# Edits to a minibinder against TonB

The target was the energy transducer TonB from Rhodothermaceae bacterium.

Target sequence: MTRVLLLFSILVGTSACSTPQTIVSTTNDSEVLEGDELRDKMPELIGGIGGLQRHVNPRVCPYDGRVIVIFVVDENGNVTEPRVQQSLGDGCDQEAIRVMTEHAKFIPGQQHGRPIQVTMTLPIIFKKR

Starting binder sequence: DEYEALVFLIPANYKKIKPQKEYLERLFYEMYLELVKEYDNKEEAIEDGYEYINFLKEFYNTEDENVKEVIKMLEDLVEKVKKQ

Co-folded model of the target and the binder:
């Protein structure tokens, strides 16, 4: 029956101790401003599409057609989980994954001024012209 | 020089971030506009222009007004290239 008093004081102390200052800094609601900082922003490829395209070796792909890579741009702008969504065949698929893994870096997407993960696709069309 | 790789970048799931018109313009219209300056062959520029339009229609909601507007910008640009 001495039961009731012990639970209140202990729980309150631990909660206050564990998280308060960290939670305040992670909310960053004070960083929410009117105008452009509140807009949703999509990831932006560093070096642009042309910069990435120069790293693709089209000669390793013996087919005309397209490879579609699906991947995640994480909160740090890194490519994660690159995988072939639409295959063209060996050489082509491997080259698409290599280029994404080795050369693709982004400015991350944002939601309400906070970096977020965004799933993207990167189609590569291999042509003999 | 007879082998090429043409790279596009398209959001797979834009529902997580609602695309703004400026983003769509930069990704599809302005990027294609810069690429058109580099083509020696008009027929190739036209073909790739339709490929940009087709990717936009494949991955985005074509009833969205921003999407419709960027598609029209691309169509007008491709038509301008045809007339050169």
């Amino acid at each position: 029956m001495t039961r009731v008093l012990l639970l209140f004081s202990i729980l309150v102390g631990t909660s206050a101790c564990s998280t308060p200052q960290t939670i305040v800094s992670t909310t960053n609601d004070s960083e929410v401003l009117e105008g452009d900082e509140l807009r949703d922003k999509m990831p932006e490829l560093i070096g642009g599409i042309g910069g990435l395209q120069r790293h693709v070796n089209p000669r390793v792909c013996p087919y005309d057609g397209r490879v579609i890579v699906i991947f995640v741009v994480d909160e740090n702008g890194n490519v994660t989980e690159p995988r072939v969504q639409q295959s063209l065949g060996d050489g082509c698929d491997q080259e698409a994954i290599r280029v994404m893994t080795e050369h693709a870096k982004f400015i991350p997407g944002q939601q309400h001024g906070r970096p977020i993960q965004v799933t993207m696709t990167l189609p590569i069309i291999f042509k003999k012209r | 020089d007879e082998y090429e790789a043409l790279v596009f970048l398209i959001p797979a799931n834009y529902k997580k971030i609602k695309p703004q018109k400026e983003y769509l313009e930069r990704l599809f219209y302005e990027m294609y506009l810069e690429l058109v300056k580099e083509y020696d062959n008009k027929e190739e520029a036209i073909e790739d222009g339709y490929e940009y339009i087709n990717f936009l229609k494949e991955f985005y909601n074509t009833e969205d007004e921003n999407v419709k507007e960027v598609i029209k910008m691309l169509e007008d640009l491709v038509e301008k290239v045809k007339k050169q």

All structures and binding effects described here were inferred by computation, and none was measured.

## The loop and second helix

Step 1 combined I17Q and E51D. In the binder's loop, I17 had rested against target K41, M42, I116 and V118, while E51, in its second helix, had touched target I125. The pair was computed to be strongly favorable, and this variant became the parent sequence, the baseline for further edits.

Q17 held no steady contact, whereas D51 stayed against I125 and added a salt bridge to target K127. The pose shifted, bringing binder R26 onto target E44 and binder E30 onto target I49. The shorter acid may have placed its charge better, although neither edit was tested alone.

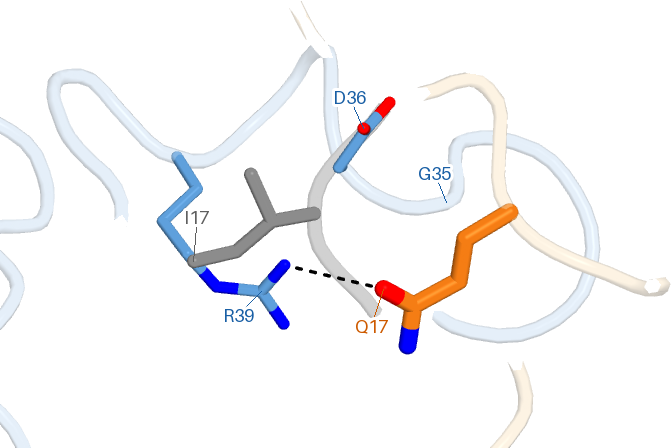
I17Q is shown with the old side chain in gray, the new one in orange, and target G35, D36 and R39 in blue. Here and below, any dashes link polar atoms that lie close in one sampled model; some don't hold up in repeat predictions, and the text doesn't count them.

## The paired strand, loop and first helix

Step 2 made V7I and K18I. V7, on the binder's strand, had touched target Q53, L122 and I124, with a backbone hydrogen bond to Q53; loop residue K18 had no steady partner. The computed effect was neutral, and the parent sequence stayed. In a shifted pose, I7 also reached target I49 and L52, while I18 remained free. The extra hydrophobic contact brought no net predicted gain.

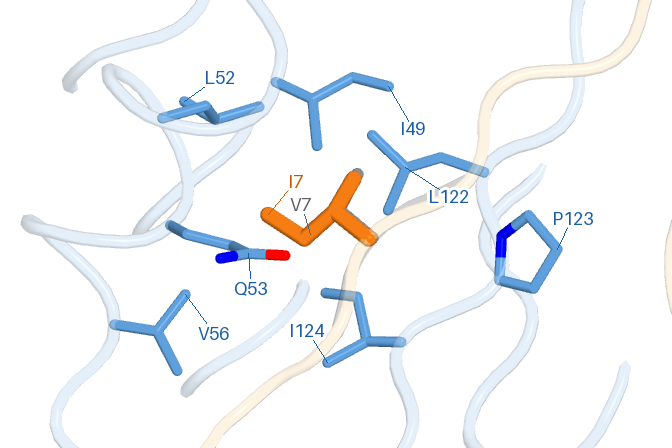
V7I is shown among target I49, L52, Q53, L122 and I124.

Step 3 paired E2L with R26Y. Binder E2 had formed a backbone hydrogen bond with target R129, and R26, in the first helix, had leaned on target E44. Computed to be strongly unfavorable, the edits were dropped. L2 kept the backbone bond, but Y26 left E44 and only grazed target R3. Removing a positive charge near E44 and a negative one near R129 could each have cost electrostatic attraction.

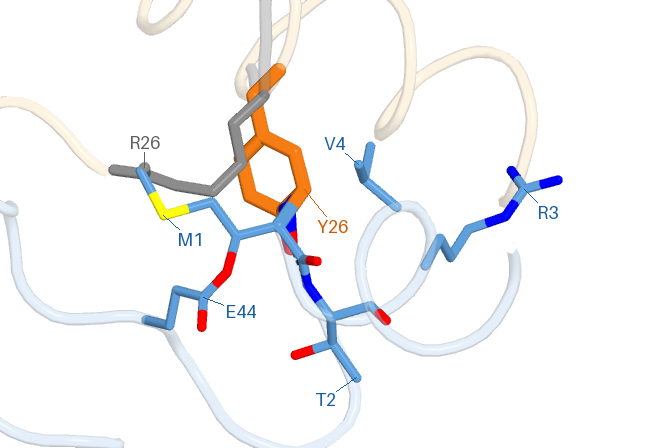
R26Y is shown with target R3 and E44.

In step 4, K18G altered the binder's free loop lysine, and Y23M replaced a first-helix tyrosine that had lain against target M42. The combination was computed to be highly unfavorable and was discarded. No reliable pose emerged, so new contacts could not be assigned. Glycine may have loosened the loop, or methionine may have been a poor substitute for the flat aromatic ring.

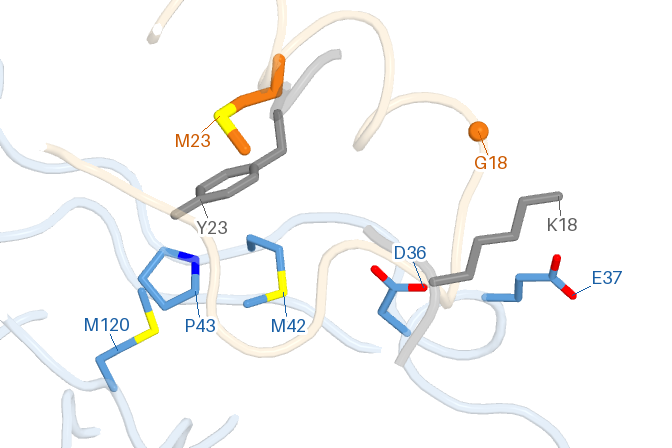
Y23M and K18G are overlaid on the parent sequence's pose, with target D36, E37, M42, P43 and M120.

Step 5 tested L6M. On the binder's strand, L6 had both touched target I125 and hydrogen-bonded to its backbone. The edit was computed to be unfavorable and was not kept. M6 preserved the bond but leaned on target K127 instead, and the shifted pose separated binder R26 and E30 from target E44 and I49. Branched leucine perhaps held this arrangement better than flexible methionine.

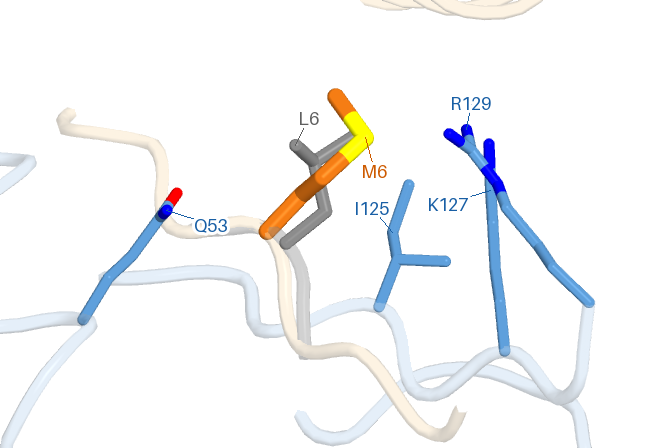
L6M is shown beside target Q53, I125, K127 and R129.

Step 6 introduced A12K and Q17P into the binder's loop. A12 had nestled against target T119 and paired with its backbone; Q17 had no steady partner. This variant was computed to be strongly unfavorable and was set aside. Its placement on the target was uncertain. A long, charged lysine might have fitted poorly at the strand's end, or proline might have restricted the loop.

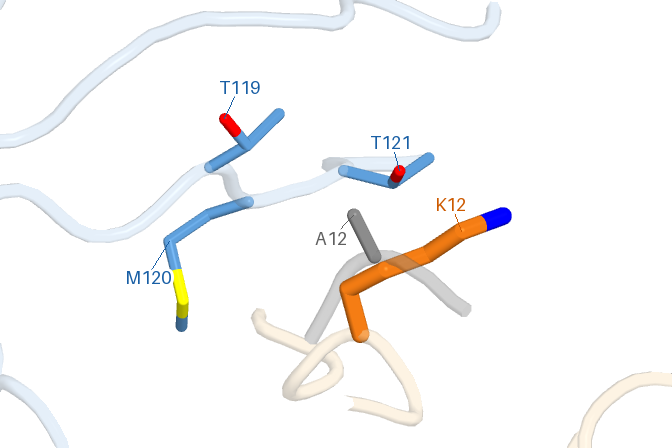
A12K is overlaid on the parent sequence's pose near target T119, M120 and T121.

Step 7 combined L6M, at the strand leucine that had touched target I125, with K18P, at the unengaged loop lysine. Together they were computed to be very unfavorable, leaving the parent sequence in place. M6 retained only its backbone bond, P18 found no steady partner, and binder D51 came off I125. The setback exceeded that of L6M alone, suggesting that proline added a cost by constraining the backbone.

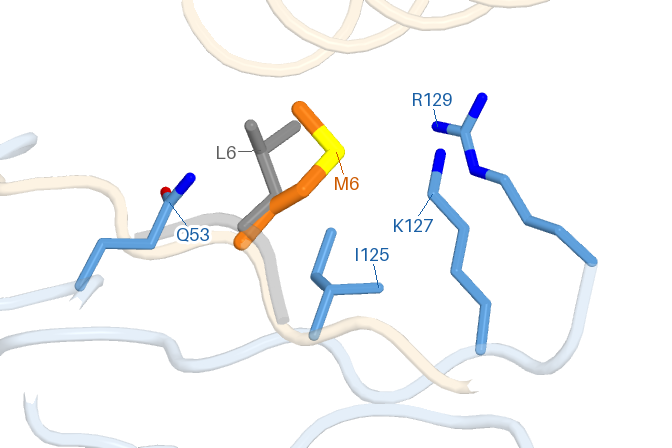
L6M is shown with target Q53, I125, K127 and R129.

Step 8 made V7I by itself, at the strand valine that had contacted target Q53, L122 and I124. Alone, the edit was computed to be unfavorable and was rejected. I7 again reached target I49 and L52, but the pose shifted and its backbone bond to Q53 disappeared, as did the bond from binder E30 to the I49 backbone. The larger side chain may have gained packing at the expense of nearby hydrogen bonds, a cost that K18I perhaps offset in step 2.

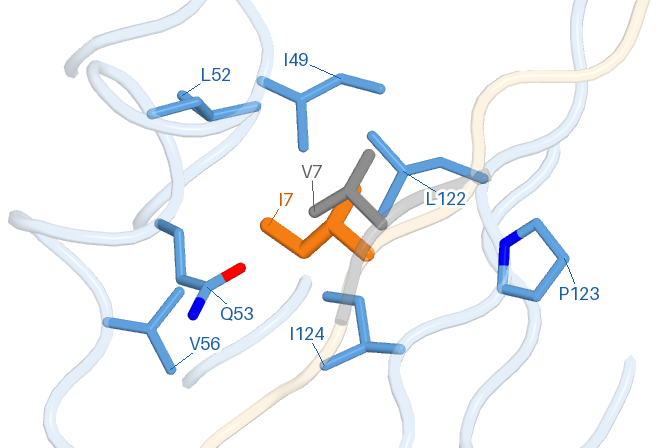
V7I is shown with target I49, L52, Q53, V56, L122 and I124.

Step 9 tried E38W in the binder's first helix, where E38 had only brushed target R129. The substitution was computed to be unfavorable and was not carried forward. W38 was similarly peripheral, while binder E4 lost its salt bridge to R129 and binder E47 came away from target K127. An acid probably suited this basic patch better than a bulky ring with little to rest on.

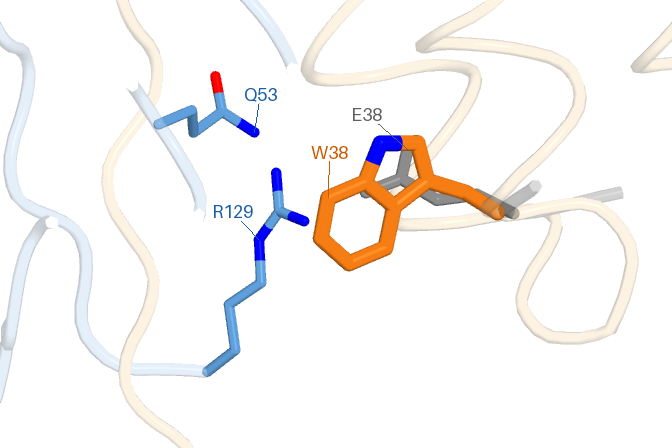
E38W is shown near target Q53 and R129.

## The strand opposite target T121 to P123

Step 10 changed adjacent strand residues with F8G and L9I. Binder F8 had lain on target P123 and paired with its backbone, and L9 had touched target F106 and M120. The outcome was computed to be strongly unfavorable, so neither edit stayed. G8 kept only the backbone bond, and I9 met target L45, F106 and L122 in a shifted pose. Glycine removes the ring and tends to destabilize strands, a plausible cause, though the altered packing at position 9 may also have mattered.

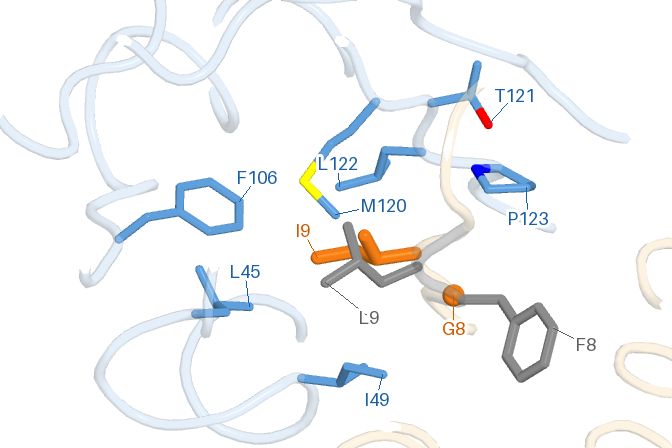
F8G and L9I are shown with target L45, F106, M120, L122 and P123.

Step 11 joined I10L with Q20F. Binder I10 had paired with the backbone of target T121 and touched P123, while Q20, in the loop, had hydrogen-bonded to the backbone of target D40. These edits were computed to be highly unfavorable and were dropped. The model gave no dependable pose. Phenylalanine's side chain cannot replace glutamine's hydrogen bond, and leucine favors strands less than isoleucine does, so either could have contributed.

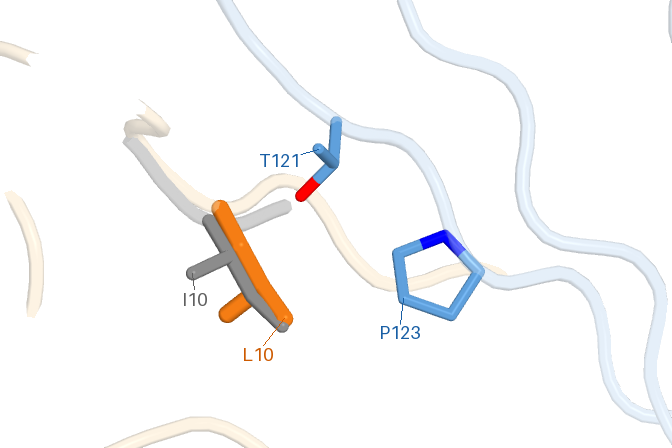
I10L is shown opposite target T121 and P123.

Step 12 applied I10T alone to that same isoleucine, which had faced target T121 and P123. It was computed to be strongly favorable and joined I17Q and E51D in the parent sequence. T10 kept the backbone bond to T121 but no longer rested on P123, and binder L6 lost its packing against target I125. These contacts did not explain the gain. Threonine retains the beta branching that suits a strand, and its hydroxyl may have been better matched to the polar T121.

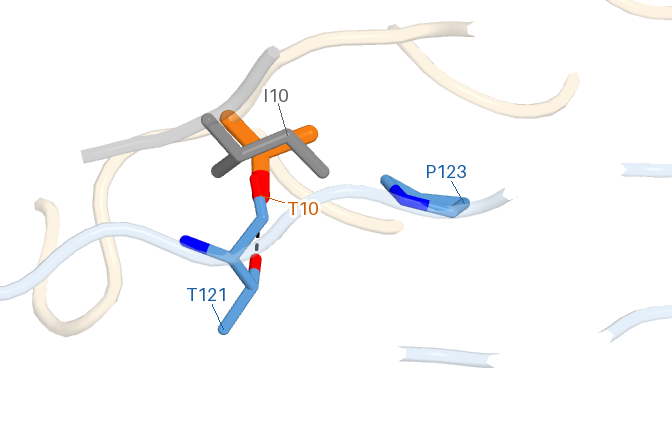
I10T is shown opposite target T121 and P123.

## The strand ends and flanking helices

Step 13 made D1Q and P19L. D1, at the start of the binder's strand, had formed a salt bridge with target K128; P19, in the loop, had no lasting contact. The pair was computed to be very unfavorable and was discarded. Q1 still touched K128 without the charge pairing, and L19 stayed free. As the pose moved, binder Q20 and R26 lost target D40 and E44. The missing charge or a less rigid loop could have been responsible.

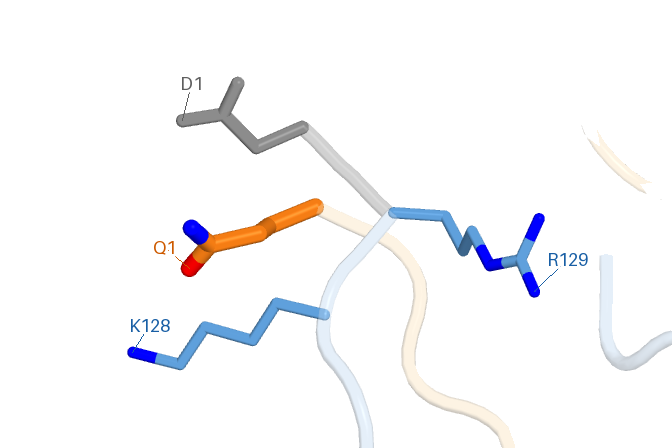
D1Q is shown beside target K128 and R129.

Step 14 edited both contacting helices with R26M and F59M. Binder R26 had touched target E44, and F59 had rested on target P123. This combination was computed to be strongly unfavorable, and the parent sequence stood. In the altered pose, M26 still met E44, but M59 only skimmed target R66, I68 and P123. Lost aromatic packing was one likely cost; another, as with R26Y, was the removal of a positive charge near E44.

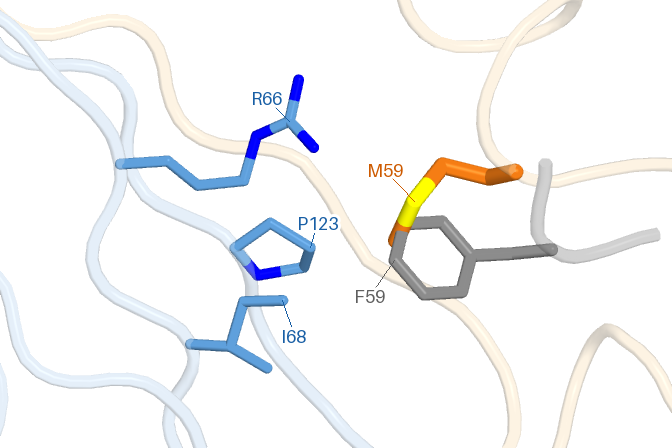
F59M is shown with target R66, I68 and P123.

Step 15 brought together A12F and E25F. Binder A12 had sat against target T119, sharing a backbone bond, while first-helix E25 had no steady partner. Computed to be highly unfavorable, the variant was set aside. F12 kept the T119 contacts and reached target I70, whereas F25 remained unengaged. The pose shifted, and binder Q20 and R26 lost their hold on target D40 and E44. Bulk at position 12 may have displaced the binder, though a cost from F25 could not be excluded.

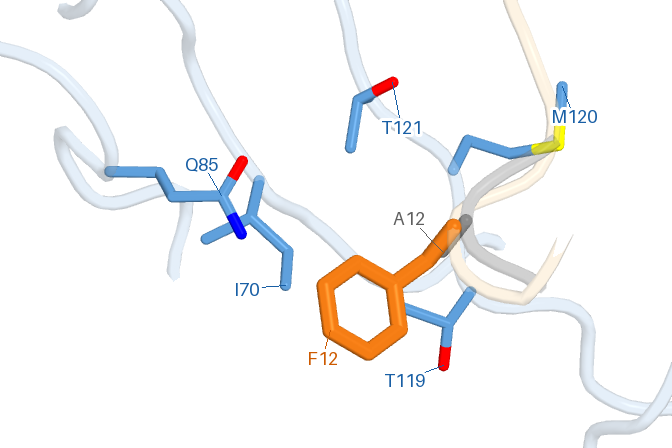
A12F is shown among target I70, Q85, T119, M120 and T121.

Step 16 combined V7N and D48Y. Binder V7 had fitted against target Q53, L122 and I124, and D48, in the second helix, had made salt bridges to target K127 and R129. The result was computed to be strongly unfavorable, and both edits were dropped. The binder could not be placed with confidence. Putting a polar amide in a largely hydrophobic site and removing an acid from a basic patch were both plausible causes.

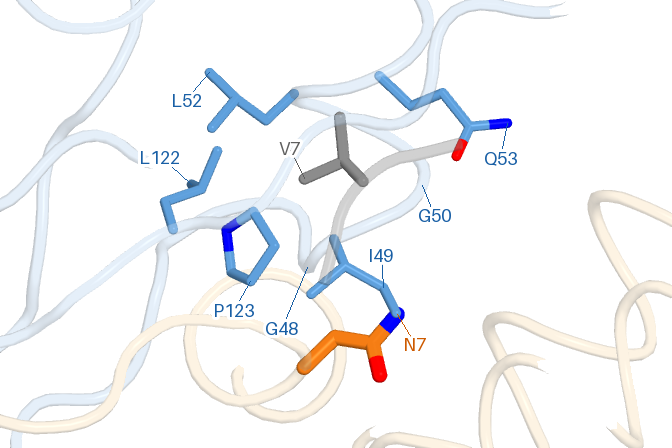
V7N is overlaid on the parent sequence's pose with target I49, L52, Q53, L122 and P123.

Step 17 placed E44Y and F55M in the binder's second helix. Binder E44 had touched target R129 and made a backbone hydrogen bond to it, while F55 had covered target P123 and I125. The pair was computed to be favorable and entered the parent sequence.

Y44 lay against R129 without the hydrogen bond, and M55 kept the phenylalanine's partners. With a shift in pose, binder V7 reached target I49, binder F8 met target I125, and binder Y23 bonded to the backbone of target P43, although binder A5 lost its bond to target Q53. The gain may have come from this wider resettling and could not be assigned to either edit.

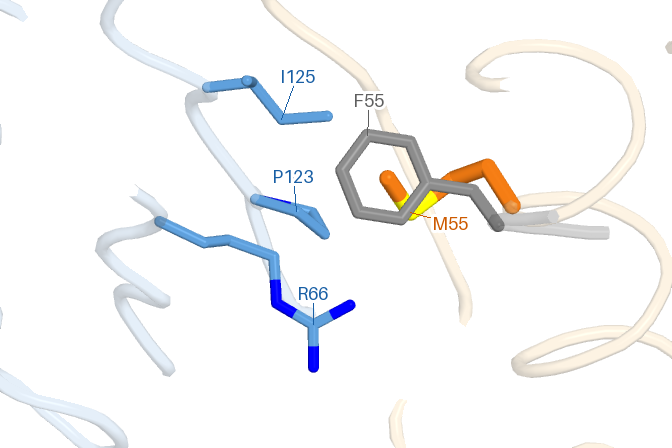
F55M is shown with target R66, P123 and I125.

## The whole interface

The best design was the variant from step 17, carrying I10T, I17Q, E44Y, E51D and F55M. It was computed to be far more favorable than the start, with a confidently predicted interface.

Final binder sequence: DEYEALVFLTPANYKKQKPQKEYLERLFYEMYLELVKEYDNKEYAIEDGYDYINMLKEFYNTEDENVKEVIKMLEDLVEKVKKQ

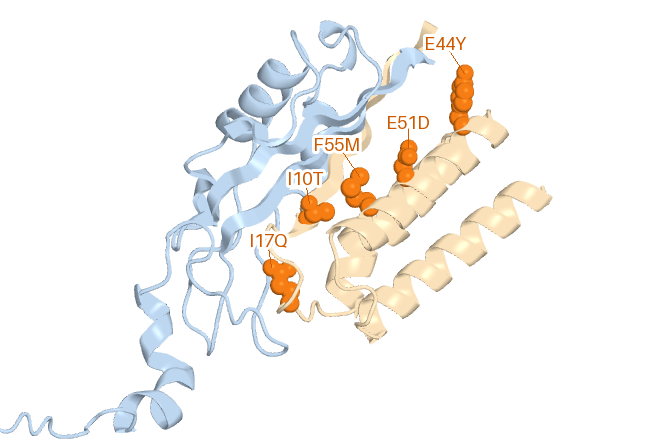
The final complex is shown with the target in pale blue, the binder in pale orange, and side chains that differ from the start as orange spheres.

The predictions favored a binder strand whose backbone, from E2 to A12, paired with the target from R129 back to T119. Along it, the preferred side chains were leucine at 6, a compact valine at 7 against target I49, L122 and I124, and threonine at 10, which in the final model also hydrogen-bonded to target T121 through its side chain. Paired edits gave less direct support for an aromatic ring at 8, leucine at 9 and a small residue at 12.

Around the strand, the favored design matched the target's charges. Binder acids at 4, 47, 48 and 51 faced target K127 and R129, binder E58 met target R66, and binder R26 met target E44. Binder Y23 covered target M42, binder L27 and M31 covered target I49, and binder M55 and F59 supplied hydrophobic packing around target P123.

The predictions generally disfavored variants that put glycine or proline into the strand or loop, added bulk at 7 or 12, or removed complementary charges, although most of that evidence came from paired edits and binder position 44 accepted tyrosine. Extra hydrophobic contact was not enough for a predicted gain when neighboring hydrogen bonds were lost.